A tryptophan on a helix of the target, a DsbA family oxidoreductase from Pseudomonadota, marked the site where a 71-residue minibinder was modelled. Every structure and binding effect described here was predicted, and none was measured.

Target sequence: MHTVRIDIVSDVVCPWCIIGFKRLERALSSLESSISADIHWHPFELNPAMAPEGQNLREHIQEKYGTSEEASIAARQTLTQLGQEVGFRFEFYDQMRIYNTRKAHQLLLWAQSEEKQMELEMALFAAYFTDQLDVSDEKVLIECAAKVGLDPQVAQHIIHDQSWADAVAATEQQWLEAGINAVPAIIINQKHLISGAQTAERLVEAIEQIVEAEG

Starting binder: MKLVTEEIKKEIKEVIEEAKENPSDDKYDALGEAFDDNGIDITELDLRALFEAIKRGNDSMIRYFKKFYGI

Computed backbone of the complex, before any changes:
Amino acid sequence: MHTVRIDIVSDVVCPWCIIGFKRLERALSSLESSISADIHWHPFELNPAMAPEGQNLREHIQEKYGTSEEASIAARQTLTQLGQEVGFRFEFYDQMRIYNTRKAHQLLLWAQSEEKQMELEMALFAAYFTDQLDVSDEKVLIECAAKVGLDPQVAQHIIHDQSWADAVAATEQQWLEAGINAVPAIIINQKHLISGAQTAERLVEAIEQIVEAEG
Amino acid sequence: MKLVTEEIKKEIKEVIEEAKENPSDDKYDALGEAFDDNGIDITELDLRALFEAIKRGNDSMIRYFKKFYGI
Repeated sequence: MHTVRIDIVSDVVCPWCIIGFKRLERALSSLESSISADIHWHPFELNPAMAPEGQNLREHIQEKYGTSEEASIAARQTLTQLGQEVGFRFEFYDQMRIYNTRKAHQLLLWAQSEEKQMELEMALFAAYFTDQLDVSDEKVLIECAAKVGLDPQVAQHIIHDQSWADAVAATEQQWLEAGINAVPAIIINQKHLISGAQTAERLVEAIEQIVEAEG
Repeated sequence: MKLVTEEIKKEIKEVIEEAKENPSDDKYDALGEAFDDNGIDITELDLRALFEAIKRGNDSMIRYFKKFYGI
């Protein structure tokens, strides 16, 4: 049994991040007889200047990327199909908004210290993409924390005091300085970068090559 | 990227506990030196955040930094 450390740089409003993780999960499942993974999630804010009320997602995509309405509809259909293939349900809707994720990331760093980070990450992806919830809303965030067994009063204090904000900013800066400018980014054994949502087959190949090369 | 031995982990944990008992500028410097002397590249931002967590008794944030740096 060979243990690999996996660091995932991600944002909870990034659809490719949950697809990429589900593909990684499949790759790790096919390798489970020989490889064990120690997974750490790290913050990336796609929209660090996002206002508290968020923005209509279609408008946001057009402003940020120049994507037409037709291309946006096709992209949502593609993401929905890819989600179905990996067992994740996207429920896009016309009035869907994109939100600031700084509070969510604070809870995710805290969740690492409580051994609940994976569970909270999955709960937040589902809250935003499946349950059509506002992941910047304090009640939504506290409920997600409680559902995975985290103390809701501690979650409330973290959100109210912004007590993990400096830790989030510091971690984000480290990944930017390391050249990570897009998500998802998967780093194997703190050394090998795999950019984007690769197929499970490509991930198996990459992980096997890394483990073989390092002995 | 340097190997963190059990001896290194013990040394740094002891410096953290000493700083929790009596936080001061000397303890901040000792903490930074413990990381540097053992080849663990902690950023200035993380060192300050870790020391603030020590001063406030925020054990969750201390555990987070220990896991991040492998100690």

At the start, the binder's helix 4 made most of the contacts. Its M61 and Y64 lay against that tryptophan, target W164, while S60, R63 and K67 met the target's stretch from Q112 to E115. Binder T43, D46 and F68 gathered around target Q174. Each mutant was compared with the parent sequence, meaning the best design up to that point.

## Mutant 1: S60R

S60R, in helix 4, ranked lower and was dropped. The serine had hydrogen-bonded to target E114. Arginine might seem a natural partner for glutamate, but the mutant could not be placed reliably on the target, so no new contacts were available to explain the result.

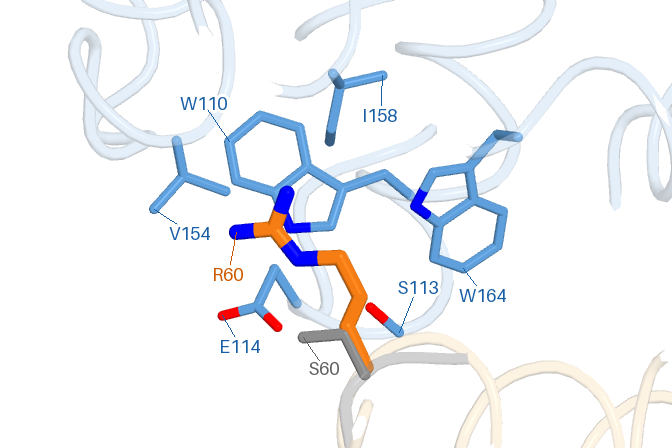
S60R laid onto the parent's pose near target S113, E114 and W164, with the old side chain gray, the new one orange and target residues blue. Dashes in these pictures mark polar contacts in a single prediction; only those that persist from model to model count as bonds in the text.

## Mutant 2: K67S

Farther along helix 4, K67S ranked higher and entered the parent sequence. The lysine had rested against target Q112 and S113 and formed a salt bridge with E115. Serine stayed against Q112, hydrogen-bonded to it and to target H40, and made a backbone hydrogen bond to target R5. A small polar residue probably fitted closely enough to outweigh the lost salt bridge.

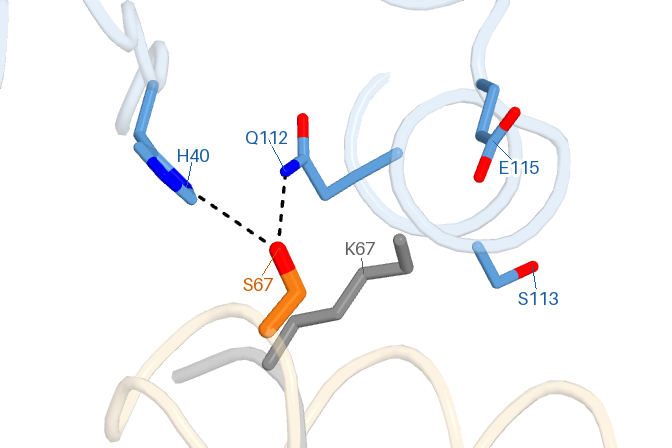
K67S beside target H40, Q112, S113 and E115.

## Mutant 3: D46T

The helix 3 replacement D46T ranked far higher and was carried forward. Threonine kept the aspartate's hydrogen bond to target Q174 and added one to the backbone of target A170. Nearby, binder D41 and T43 gained hydrogen bonds to Q174, although binder S60 lost its bond to target E114 and R63 eased off target S113. The neutral side chain may have let helix 3 and the preceding loop settle around Q174.

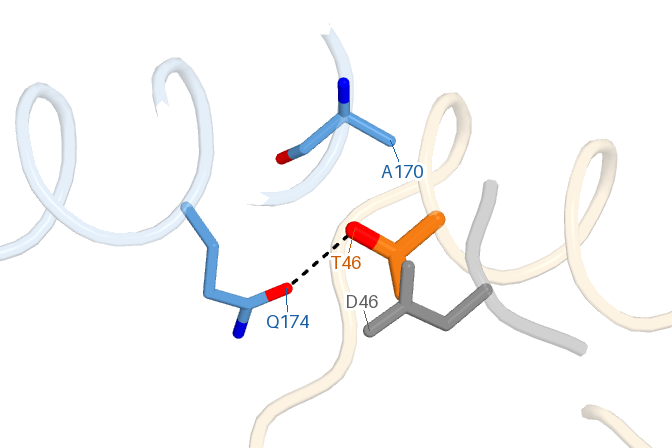
D46T with target A170 and Q174.

## Mutant 4: F68L

With F68L in helix 4, the design ranked about the same, and the parent sequence stood. Leucine preserved the backbone hydrogen bond to target R5 and the packing against T171 and W175, but lacked the ring's reach to H42 and Q174. Hydrogen bonds from binder T43's side chain to Q174 and from S67 to target H40 also disappeared, while R63 returned to target S113. The ring appeared dispensable.

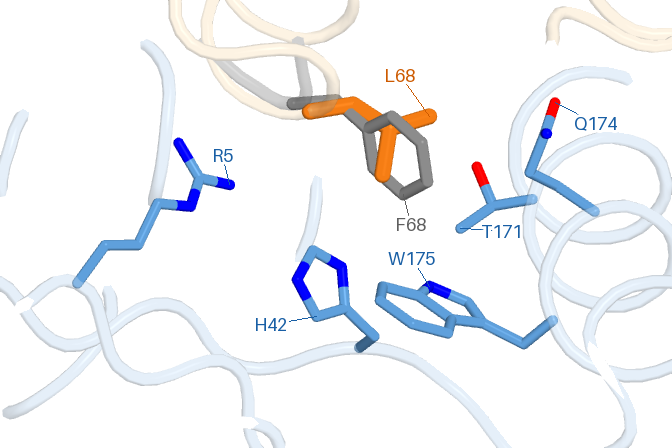
F68L among target R5, H42, T171, Q174 and W175.

## Mutant 5: D26E

D26E left the ranking essentially unchanged and was not kept. Neither acid made a lasting contact with the target from this position in helix 2.

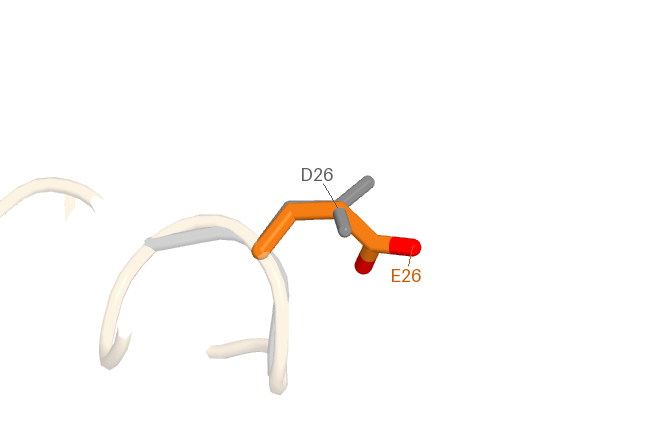
D26E, with no target residue near enough to draw.

## Mutant 6: F65I

The helix 4 mutant F65I ranked far lower and was discarded. Phenylalanine had packed against target A167, whereas isoleucine found no steady partner. Binder T46 also lost its bond to the target's A170 backbone, and binder Y69 its packing against Q174. Alanine's small side chain leaves room for a large neighbour, and the ring may have filled that space while bracing the surrounding contacts.

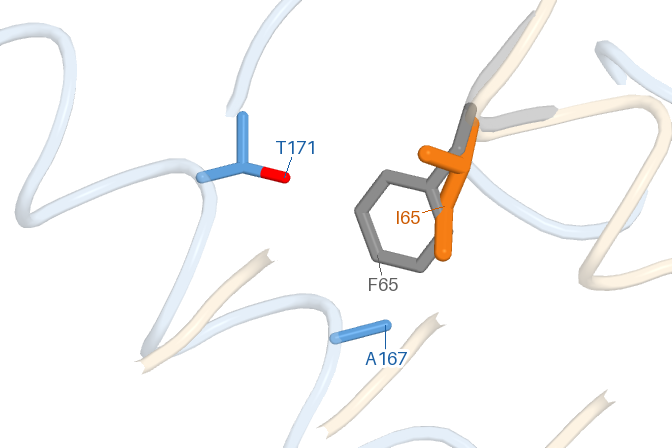
F65I next to target A167 and T171.

## Mutant 7: F68L/Y69F

Together in helix 4, F68L/Y69F ranked higher, and both replacements joined the parent sequence. L68 again held target R5, T171 and W175 while giving up H42 and Q174. F69 packed against Q174 as the tyrosine had, but without its hydrogen bond. Since F68L alone had changed little, the gain pointed to Y69F, at least alongside leucine. Perhaps Q174 already had enough polar partners, so that the hydroxyl did not repay the cost of shedding water.

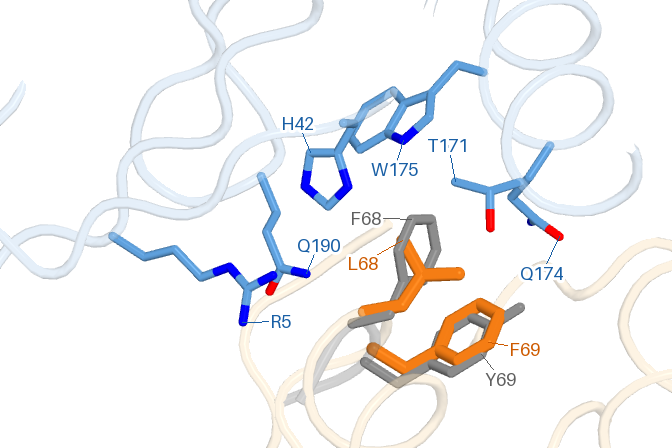
F68L/Y69F with target R5, H42, T171, Q174, W175 and Q190.

## Mutant 8: L45E

L45E, in helix 3, ranked roughly level with the parent sequence, which kept its leucine. That residue had touched target A170 and Q173. Glutamate retained only the A170 contact and brought its negative charge near target E177, while binder L3 lost touch with target N189. These apparent drawbacks did not show in the ranking.

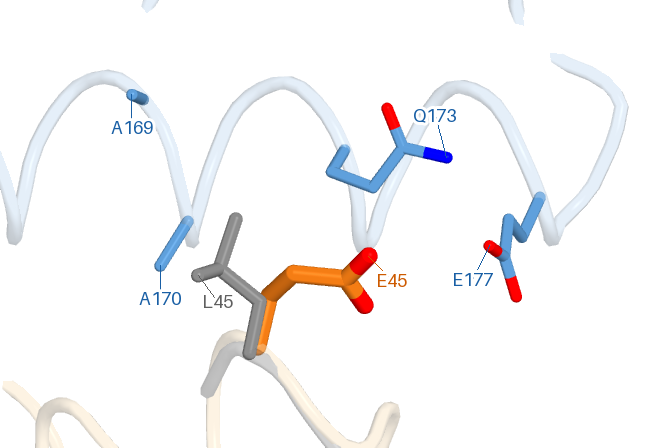
L45E near target A169, A170, Q173 and E177.

## Mutant 9: M1S/S60K

The pair M1S/S60K ranked about the same and was set aside. At the binder's N terminus, serine gave up methionine's packing against target W175 and Q190. In helix 4, lysine kept the contact S60 by then had with target W164, reached S113 and formed a salt bridge with E114, as binder R63 lost its own. Gains and losses may have cancelled. Lysine's tolerance here suggested that charge alone did not explain S60R, though the backgrounds differed.

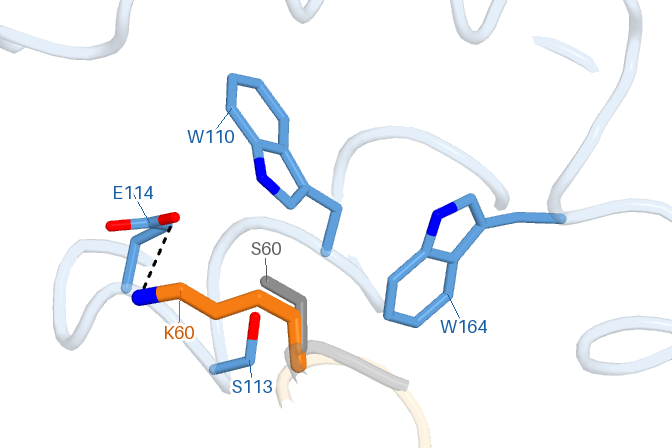
S60K beside target W110, S113, E114 and W164.

## Mutant 10: G70D

G70D, in the C-terminal loop, made no clear difference to the ranking and was not adopted. Glycine had only grazed target R5 and Q190. Aspartate packed against R5 and formed a salt bridge with it, but also approached target D38, and binder L3 slipped off N189. Repulsion between the acids may have offset the new attraction.

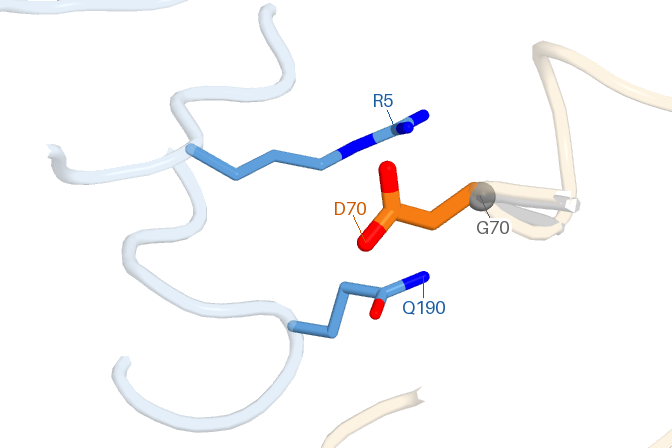
G70D with target R5 and Q190.

## Mutant 11: K55E

Reversing a charge in helix 3 with K55E left the rank about where it was, so lysine stayed. Neither residue held a contact with the target. Binder E52 came near the similarly charged target D166, at no evident cost.

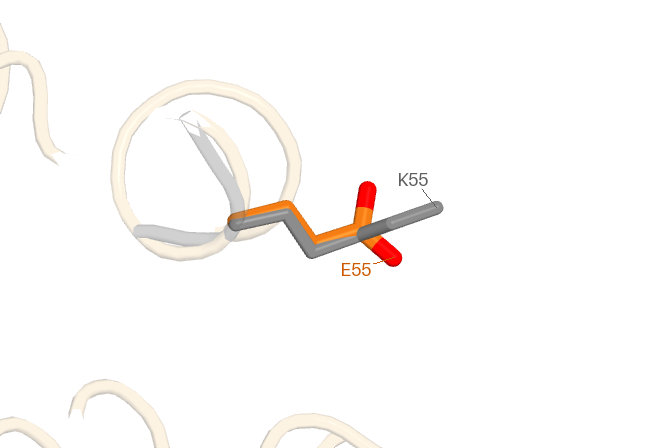
K55E, with no target residue within drawing distance.

## Mutant 12: Y64K

Y64K, in helix 4, ranked far lower and went no further. Tyrosine had nestled against target L109, Q112 and W164 and hydrogen-bonded to T171. The lysine mutant yielded no trustworthy arrangement of the complex. A flexible, charged chain was probably a poor substitute for a broad ring in this partly hydrophobic patch.

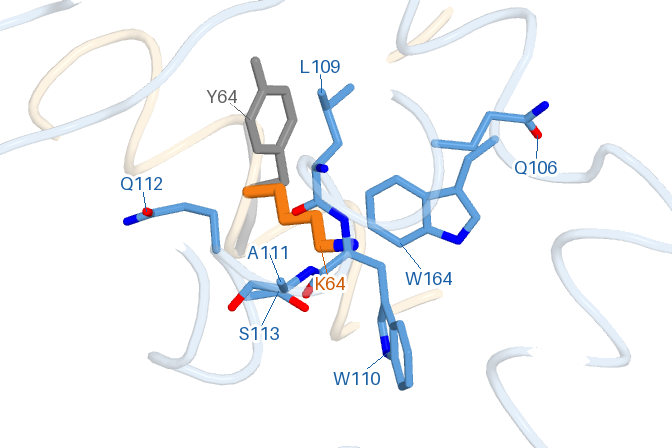
Y64K laid onto the parent's pose, with target residues including L109, Q112 and W164.

## Mutant 13: T5S

The loop replacement T5S ranked on a par with the parent sequence and was left out. Neither side chain steadily engaged the target, and a new contact between binder L3 and target R5 brought no clear benefit.

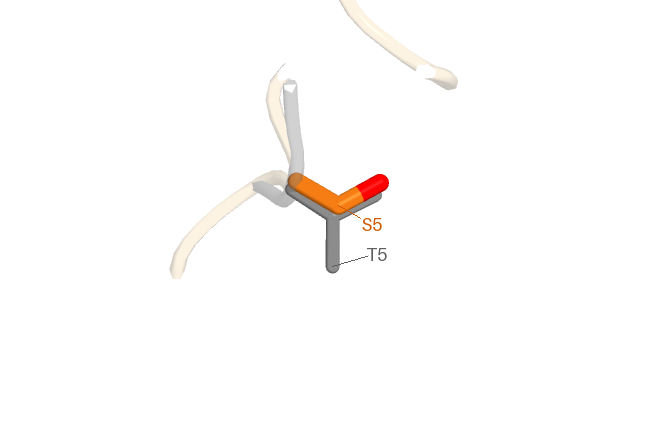
T5S, with no target residue close enough to show.

## Mutant 14: N58D

For N58D, in the loop before helix 4, the ranking held about steady and the parent sequence remained. Asparagine had only brushed target W164, so there was probably little to lose when aspartate made no lasting contact.

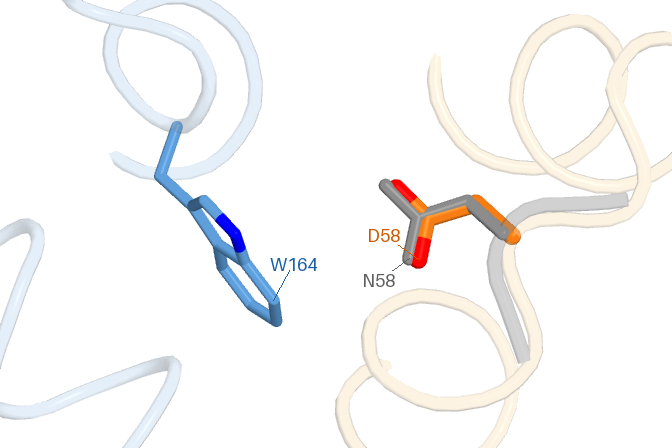
N58D near target W164.

## Mutant 15: T5S/D41P

Combining the loop replacements T5S/D41P gave much the same rank, and neither was retained. Position 5 still had no steady target partner. Proline preserved the aspartate's backbone hydrogen bond to target Q174, suggesting that the main chain mattered more than the side chain at position 41.

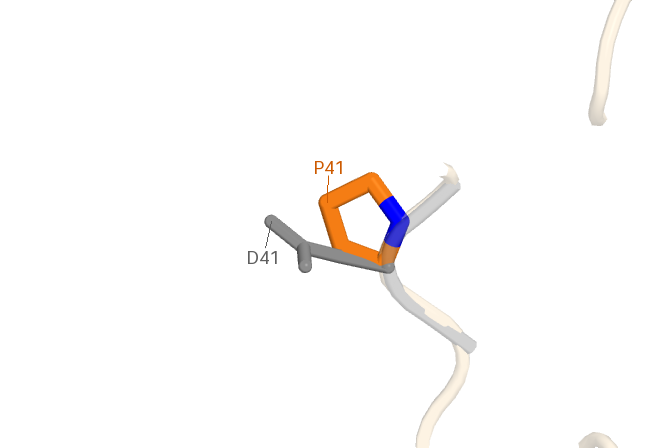
D41P, with no target residue near enough to appear.

## What the target favored

The best design overall was mutant 7, carrying D46T/K67S/F68L/Y69F. It ranked far higher than the start, and its interface was predicted with confidence.

Final binder: MKLVTEEIKKEIKEVIEEAKENPSDDKYDALGEAFDDNGIDITELTLRALFEAIKRGNDSMIRYFKSLFGI

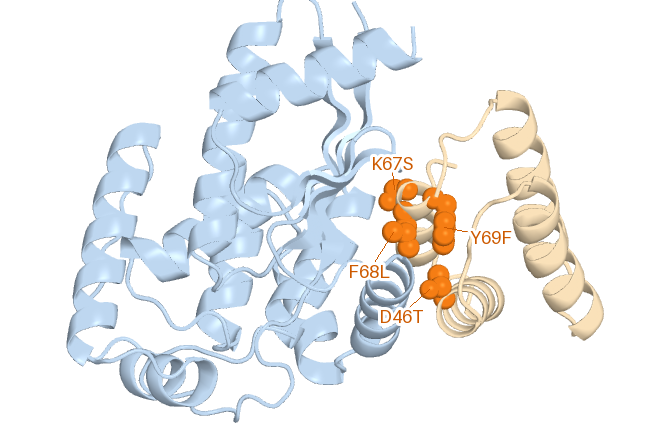
The final complex, with the target pale blue, the binder pale orange and side chains that differ from the start as orange spheres.

The predictions favored an aromatic core on the binder's helix 4, with Y64 against target L109, Q112 and W164, and F65 over target A167. Beside it, binder M61 covered W164 and R63 paired with target E114. Serine was preferred to lysine at binder position 67, either leucine or phenylalanine served at 68 against target T171 and W175, and phenylalanine outranked tyrosine at 69 when leucine preceded it. The other anchor was polar: binder T46 bridged target Q174 and the A170 backbone, with T43 and the backbone of position 41 also bonding to Q174.

The predictions argued most strongly against trading the rings at binder positions 64 and 65 for lysine and isoleucine, respectively, and also disfavored arginine at 60 in the starting design. Mutants that added salt bridges at the rim, or altered residues away from the interface, brought no clear gain in predicted binding.